Client: The target is a DUF1353 domain-containing protein from Lentisphaerota: MKIDVHKEDDRGNVYTLLEPLEYMGLTIPAGFESDGASVPRFFWQLVFPPGDSKALHAAFVHDYIYRTHPAGWTRADADKAFRELLIAGGIPARRANLAYYGVRWFGGGSWKEGKK

The starting antibody Fv, numbered sequentially along its heavy (HC) and light (LC) chains, is: VH: EVQLVESGGGLVQPGGSLRLSCAASEFIYDEQAFSWVRQAPGKGLEWVSVILSESFALYADSVKGRFTISRDSSKNTLYLQMNSLRAEDTAVYYCARHEEPGPMAYWGQGTLVTVSS VL: DIQMTQPPSPLFASVGDRVTITCRASQSIGNYLAWYQQKPGKAPKLLIYKASNLQSGVPSRFSGSGSETEFTLTISSLQPDDFATYYCQQHANFRSTFGQGTKVEIK

Backbone model:
Amino acid sequence: MKIDVHKEDDRGNVYTLLEPLEYMGLTIPAGFESDGASVPRFFWQLVFPPGDSKALHAAFVHDYIYRTHPAGWTRADADKAFRELLIAGGIPARRANLAYYGVRWFGGGSWKEGKK
Amino acid sequence: EVQLVESGGGLVQPGGSLRLSCAASEFIYDEQAFSWVRQAPGKGLEWVSVILSESFALYADSVKGRFTISRDSSKNTLYLQMNSLRAEDTAVYYCARHEEPGPMAYWGQGTLVTVSS
Amino acid sequence: DIQMTQPPSPLFASVGDRVTITCRASQSIGNYLAWYQQKPGKAPKLLIYKASNLQSGVPSRFSGSGSETEFTLTISSLQPDDFATYYCQQHANFRSTFGQGTKVEIK
Repeated sequence: MKIDVHKEDDRGNVYTLLEPLEYMGLTIPAGFESDGASVPRFFWQLVFPPGDSKALHAAFVHDYIYRTHPAGWTRADADKAFRELLIAGGIPARRANLAYYGVRWFGGGSWKEGKK
Repeated sequence: EVQLVESGGGLVQPGGSLRLSCAASEFIYDEQAFSWVRQAPGKGLEWVSVILSESFALYADSVKGRFTISRDSSKNTLYLQMNSLRAEDTAVYYCARHEEPGPMAYWGQGTLVTVSS
Repeated sequence: DIQMTQPPSPLFASVGDRVTITCRASQSIGNYLAWYQQKPGKAPKLLIYKASNLQSGVPSRFSGSGSETEFTLTISSLQPDDFATYYCQQHANFRSTFGQGTKVEIK
């Protein structure tokens, strides 16, 4: 996965996908920007500690699904995929589960702000 | 509307154990979250524990290692197992169901636990 | 844990007064703040969630405002039924901490 990183004063780090990313029948286009906005702020340190890229794949997929509402994907599906991708990226299972409950309980606003 | 009924409170000696129950009037789904909240006589509300699934729960530091929250979906019931009880655990214990995005919208009427010699 | 601070009790007021109760969080909680009303011998009742959203069935004289660390519950014209204790509670994470409560008493 090739990415570019830049800082924005009101968003922190913003990650831009340099090549298409494939996941479970989704194609996330090159140029897609992920800033973790689909993950509630209180859970960021579980997922995005400074200098740690383990959660980037999960963040791209979760942000993409939350923003675009792809056909056949529910919010619950996106949140489950988020947990699995965190674990696959090397996040310990307890932290991945806590992040999962974070998006399950607090992600509804971000989901509604996406494509309806 | 969900109704929650606590039971199992009573008088217990310091160092003793007690199990509280919270019966729900509706089916308990796996991803519903429930808390125990206690209130000592004349004092404010204190969060005790939350259960997020049958295998995932969090505890206040004051009860961690002594109290265990659990649920039995076949009985629509939540439990709080309280061990190594102390005088400062004397309180009315409420169970409450969280609603997205987190507030406790439904409360039982509470059950009194008294820890005294 | 996030500490929630309310002003000392009691707060004395008369029927018809505009009553304001404040709550401060020890760190930013965004707008994830709830207000509860409790009367003696009764369970707490949810009034407000997400700082300003009125729970169904709660009279419109109750309103909430604030964000980050400073929050306010307002009763626009106090009624006899409103003499009670009011608790703030952060619901930004699963470790739901409460303020110590503010009792509203008759002046």

Consultant: Every structure and binding outcome here comes from computation rather than experiment.

Client: HC Leu52 rests against target Tyr101, and HC Pro101 grazes target Trp105 and Phe106. What happens to binding with HC L52F and P101Q?

Consultant: Predicted binding improves, and this variant becomes the template. HC Phe52 reaches target Trp105 as well as Tyr101, and HC Gln101 packs against target Phe106. The added packing seems to outweigh two losses, HC Ser53's hydrogen bond to target Tyr101 and HC Glu100's contact with target Trp105, though neither edit can be credited alone.

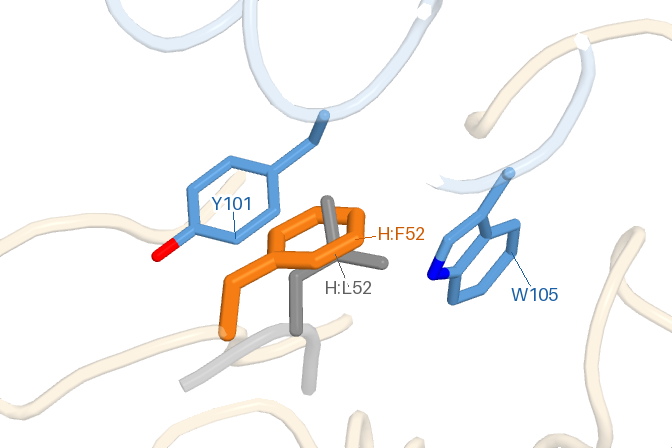
HC L52F beside target Tyr101 and Trp105, with the old side chain gray, the new one orange and the target's residues blue. Each close-up shows one of several predicted models, with close polar atoms joined by dashes; the discussion ignores those that don't recur across predictions.

Client: LC Tyr32 lies against target Phe42 and Phe106. What is the predicted consequence of LC Y32K?

Consultant: Decline. It is steep, with no reliable bound structure. A charged lysine is probably a poor substitute for a ring beside two phenylalanines.

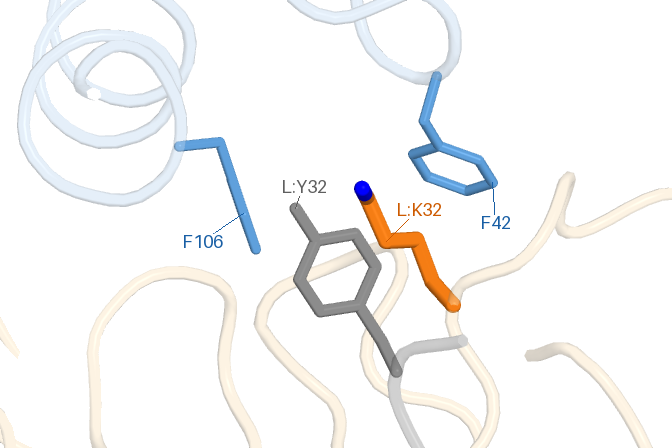
LC Y32K with target Phe42 and Phe106.

Client: LC Ala92 touches target Phe42, while LC Phe94 contacts target Phe43, Leu98, Tyr101, Gly102 and Trp105. Imagine the template with LC A92V and F94W. How would affinity compare?

Consultant: Predicted affinity is lower. LC Val92 keeps target Phe42, but LC Trp94 loses target Trp105, although HC Gln101 gains a backbone hydrogen bond there. The larger ring may fit less well, but the valine could also contribute.

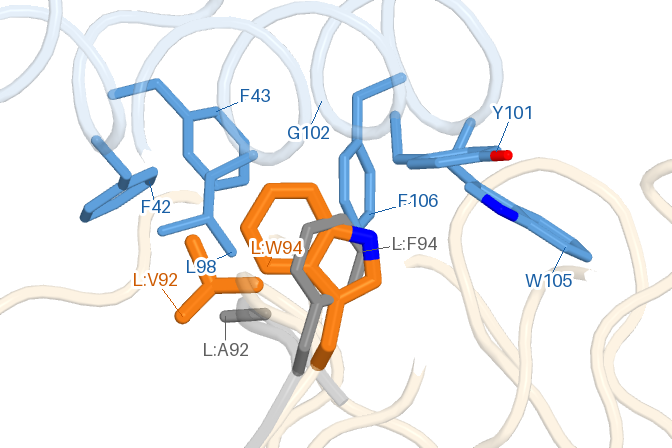
LC F94W and A92V with target Phe42, Phe43, Leu98, Tyr101 and Trp105.

Client: HC Gly102 just brushes target Trp105, as LC Gly30 does target Phe42. Does a variant with HC G102D and LC G30D retain less affinity than the template?

Consultant: Yes, far less is predicted, and its placement is uncertain. Carboxylates beside aromatic surfaces may be costly to bury, or either glycine's flexibility may be missed.

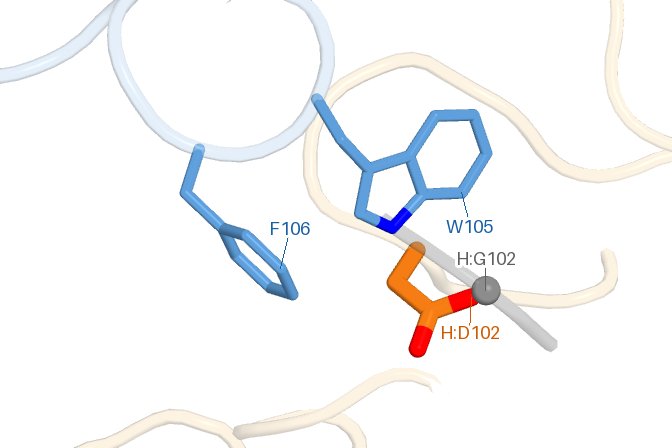
HC G102D with target Trp105 and Phe106.

Client: HC Glu31 hydrogen-bonds to target Tyr100 and forms a salt bridge with target Arg104, while LC Ala92 meets target Phe42. Does the antibody bind better with HC E31A and LC A92M?

Consultant: No, it is predicted to bind much worse, with no dependable complex. Alanine cannot make those polar contacts, and methionine may crowd target Phe42. Either could be responsible.

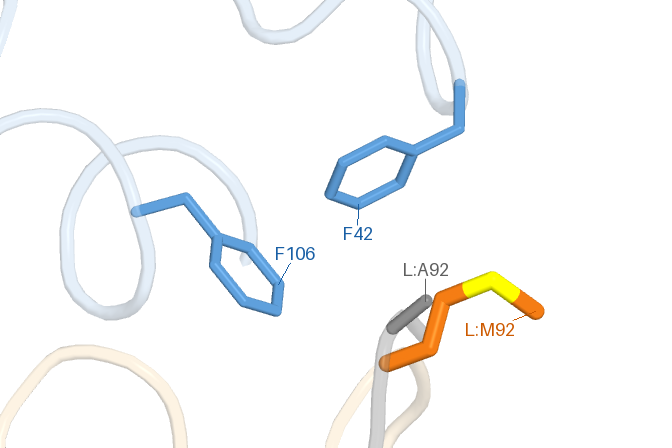
LC A92M with target Phe42 and Phe106.

Client: HC Gln101 leans on target Phe106, and HC Gly102 skims target Trp105. What happens to binding with HC Q101I and G102H?

Consultant: It is expected to deteriorate sharply. There is no trustworthy arrangement to inspect, so contacts cannot explain it. One or both side chains may disturb this CDR-H3 loop.

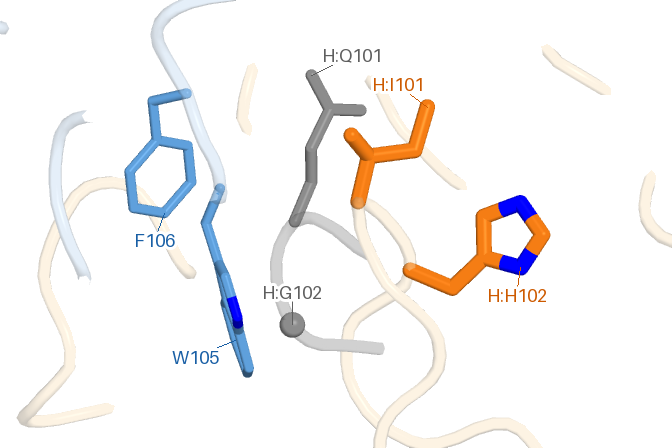
HC Q101I and G102H with target Trp105 and Phe106.

Client: HC Phe56 covers target Arg94, Asn97, Leu98 and Tyr101, and LC Phe94 sits among target Phe43, Leu98, Tyr101, Gly102 and Trp105. What verdict describes the prediction for HC F56M with LC F94Y?

Consultant: Decline. The drop is large, and no binding mode is clear. Methionine gives up a flat ring, and tyrosine brings a hydroxyl into a largely nonpolar site, so both are plausible causes.

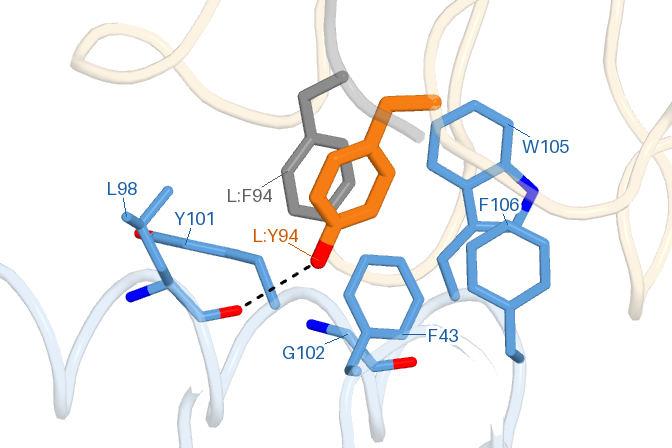
LC F94Y with target Phe43, Leu98, Tyr101, Trp105 and Phe106.

Client: Imagine changing only HC Gly102, at the edge of target Trp105. How would affinity compare with HC G102F?

Consultant: Predicted affinity is much higher, making this the new template. HC Phe102 packs against target Trp105 and Phe106, and HC Gln101 gains a backbone hydrogen bond with that tryptophan. Target Arg41 picks up a hydrogen bond from LC Ser28 and a salt bridge with LC Glu68. Meanwhile, HC Gln101 lets go of target Phe106, and LC Phe94 of target Leu98.

Glycine is evidently dispensable here. A nonpolar ring probably suits this aromatic patch better than aspartate or histidine, though both of those came with other edits.

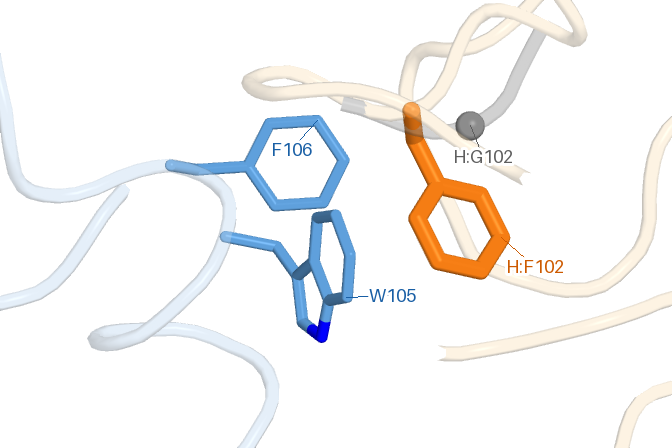
HC G102F with target Trp105 and Phe106.

Client: HC Ser53 lightly touches target Tyr101, and LC Gly30 grazes target Arg41 and Phe42. Does a variant with HC S53E and LC G30S retain less affinity?

Consultant: No, about the same is predicted, and the template stays. HC Glu53 packs and hydrogen-bonds with target Tyr100 and Tyr101, HC Glu54 forms a salt bridge with target Arg83, and HC Gln101 regains target Phe106. However, LC Ser30 makes no lasting contact, and both bonds to target Arg41 disappear. The gains and losses may cancel.

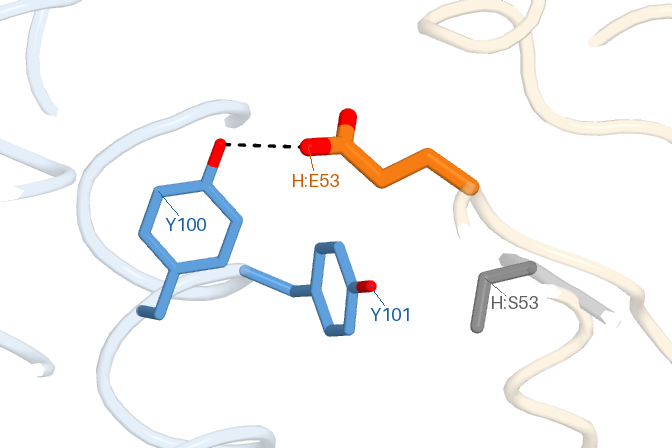
HC S53E with target Tyr100 and Tyr101.

Client: HC Phe56 lies across target Arg94, Asn97, Leu98 and Tyr101, and HC His98 meets target Trp105. Is binding better with HC F56W and H98W?

Consultant: No, modelled binding is far worse, with no convincing placement. Tryptophan may be too bulky at one or both sites.

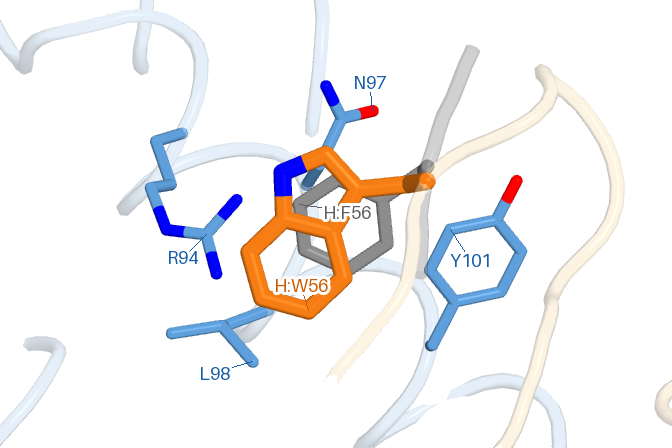
HC F56W laid onto the template's pose, with target Arg94, Asn97, Leu98 and Tyr101.

Client: LC Ile29 brushes target Phe42, while LC Phe94 now contacts target Phe43, Tyr101, Gly102, Trp105 and Phe106. What happens with LC I29A and F94V?

Consultant: Predicted binding deteriorates. LC Ala29 still brushes target Phe42, but LC Val94 only skims target Phe43, Leu98 and Phe106, and HC His98 loses target Trp105. Valine looks too small for the site, though the alanine may also matter.

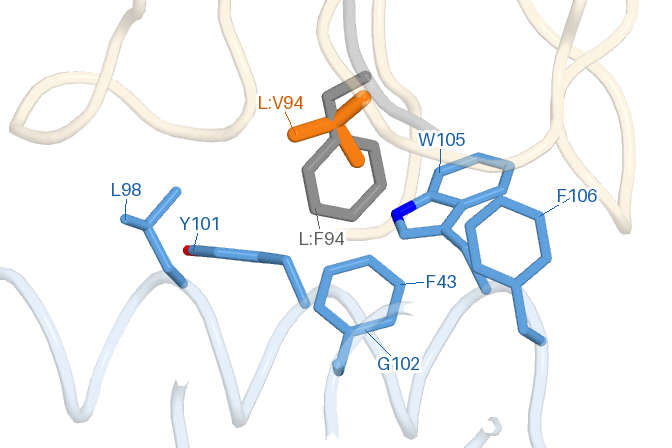
LC F94V with target Phe43, Leu98, Tyr101, Trp105 and Phe106.

Client: HC Met104 has no consistent contact with the target. What is the expected effect of HC M104L?

Consultant: Negligible. The template is kept. HC Gln101 regains target Phe106, but the leucine also stays clear of the target, which probably explains why this conservative edit is tolerated.

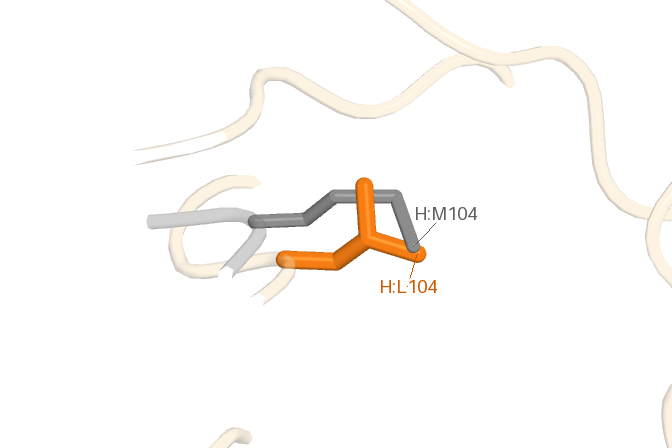
HC M104L, with no target residue near enough to draw.

Client: Imagine HC F56L alone, replacing the ring against target Arg94, Asn97, Leu98 and Tyr101. How would affinity compare?

Consultant: Computed affinity is lower than the template's. Leucine reaches the same residues, while LC Tyr32 loses target Phe42. A broad aromatic face probably covers this stretch of helix better than a branched side chain.

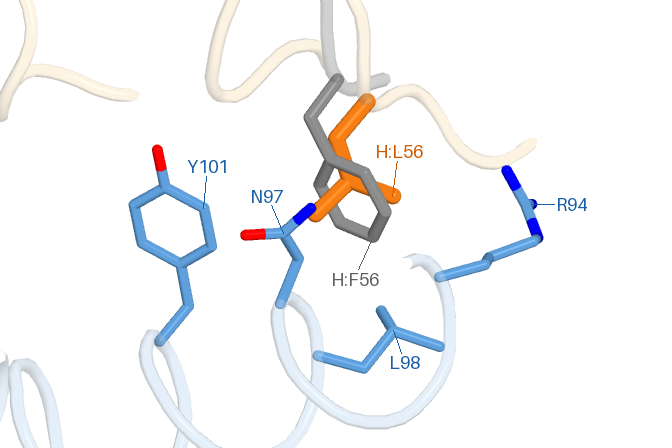
HC F56L with target Arg94, Asn97, Leu98 and Tyr101.

Client: HC Gln101 shares a backbone hydrogen bond with target Trp105, and HC Pro103 makes no stable target contact. Does a variant with HC Q101Y and P103Y retain less affinity?

Consultant: No, it is predicted to hold more, and it becomes the template. HC Tyr101 keeps that bond, packs against target Phe106 and hydrogen-bonds to the backbone of target Gly109. HC Tyr103 stays off the target. The contacts point to HC Tyr101, but replacing the proline could also help by reshaping the loop.

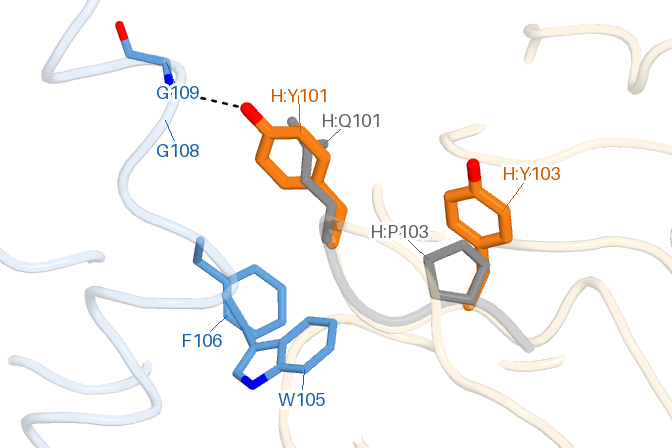
HC Q101Y and P103Y with target Trp105, Phe106, Gly108 and Gly109.

Client: LC His91 only just reaches target Phe106. Does the antibody bind better with LC H91N?

Consultant: No, predicted binding is worse. Asparagine makes the same marginal contact, so the contacts do not explain the loss.

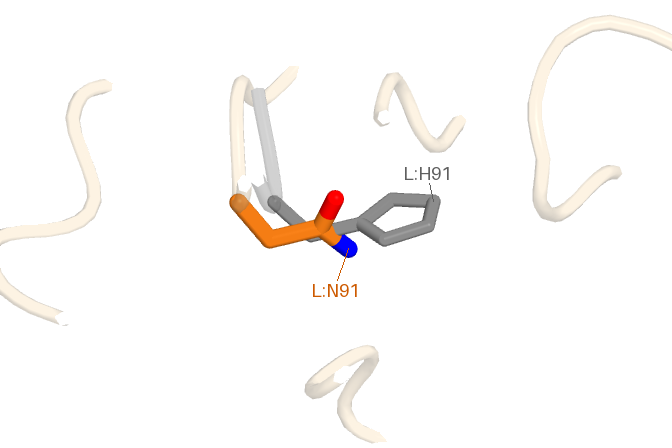
LC H91N, with no target residue near enough to draw.

Client: Which design comes out best overall?

Consultant: The one carrying HC L52F, P101Y (by way of glutamine), G102F and P103Y, with the LC unchanged. Its interface is confidently modelled, and it is predicted to bind far better than the start: VH: EVQLVESGGGLVQPGGSLRLSCAASEFIYDEQAFSWVRQAPGKGLEWVSVIFSESFALYADSVKGRFTISRDSSKNTLYLQMNSLRAEDTAVYYCARHEEYFYMAYWGQGTLVTVSS VL: DIQMTQPPSPLFASVGDRVTITCRASQSIGNYLAWYQQKPGKAPKLLIYKASNLQSGVPSRFSGSGSETEFTLTISSLQPDDFATYYCQQHANFRSTFGQGTKVEIK

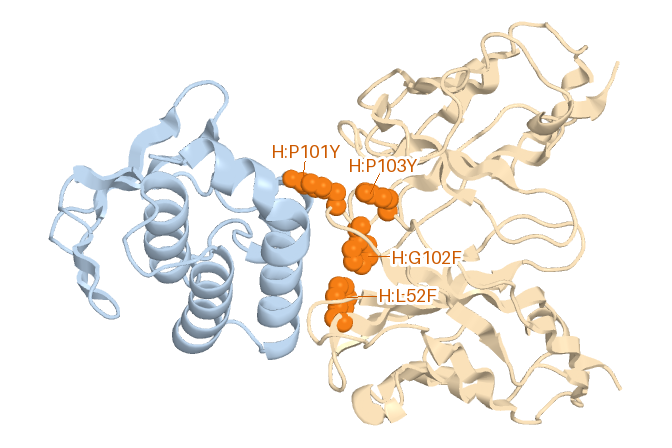
The whole final complex, with the target pale blue, the binder pale orange and side chains that differ from the start as orange spheres.

Client: What does this target want from a binder?

Consultant: The predictions favor aromatic side chains against its helical, largely nonpolar face. The clearest gain is HC Phe102 on target Trp105 and Phe106. Around it, HC Tyr101 adds packing and hydrogen bonds, HC Phe52 spans target Tyr101 and Trp105, and HC Ala33 and His98 also meet that tryptophan. They favor keeping HC Phe56 on target Asn97, Leu98 and Tyr101, LC Tyr32 on target Phe42 and Phe106, and LC His91 despite its slight contact. Paired edits suggest, less firmly, keeping LC Phe94 among the target's aromatics and a small LC Ala92 beside target Phe42.

They disfavor removing the rings of HC Phe56 or LC Tyr32 and, more tentatively, adding charge beside target Phe42, Trp105 or Phe106, or forcing tryptophan into sites that a smaller ring already fills.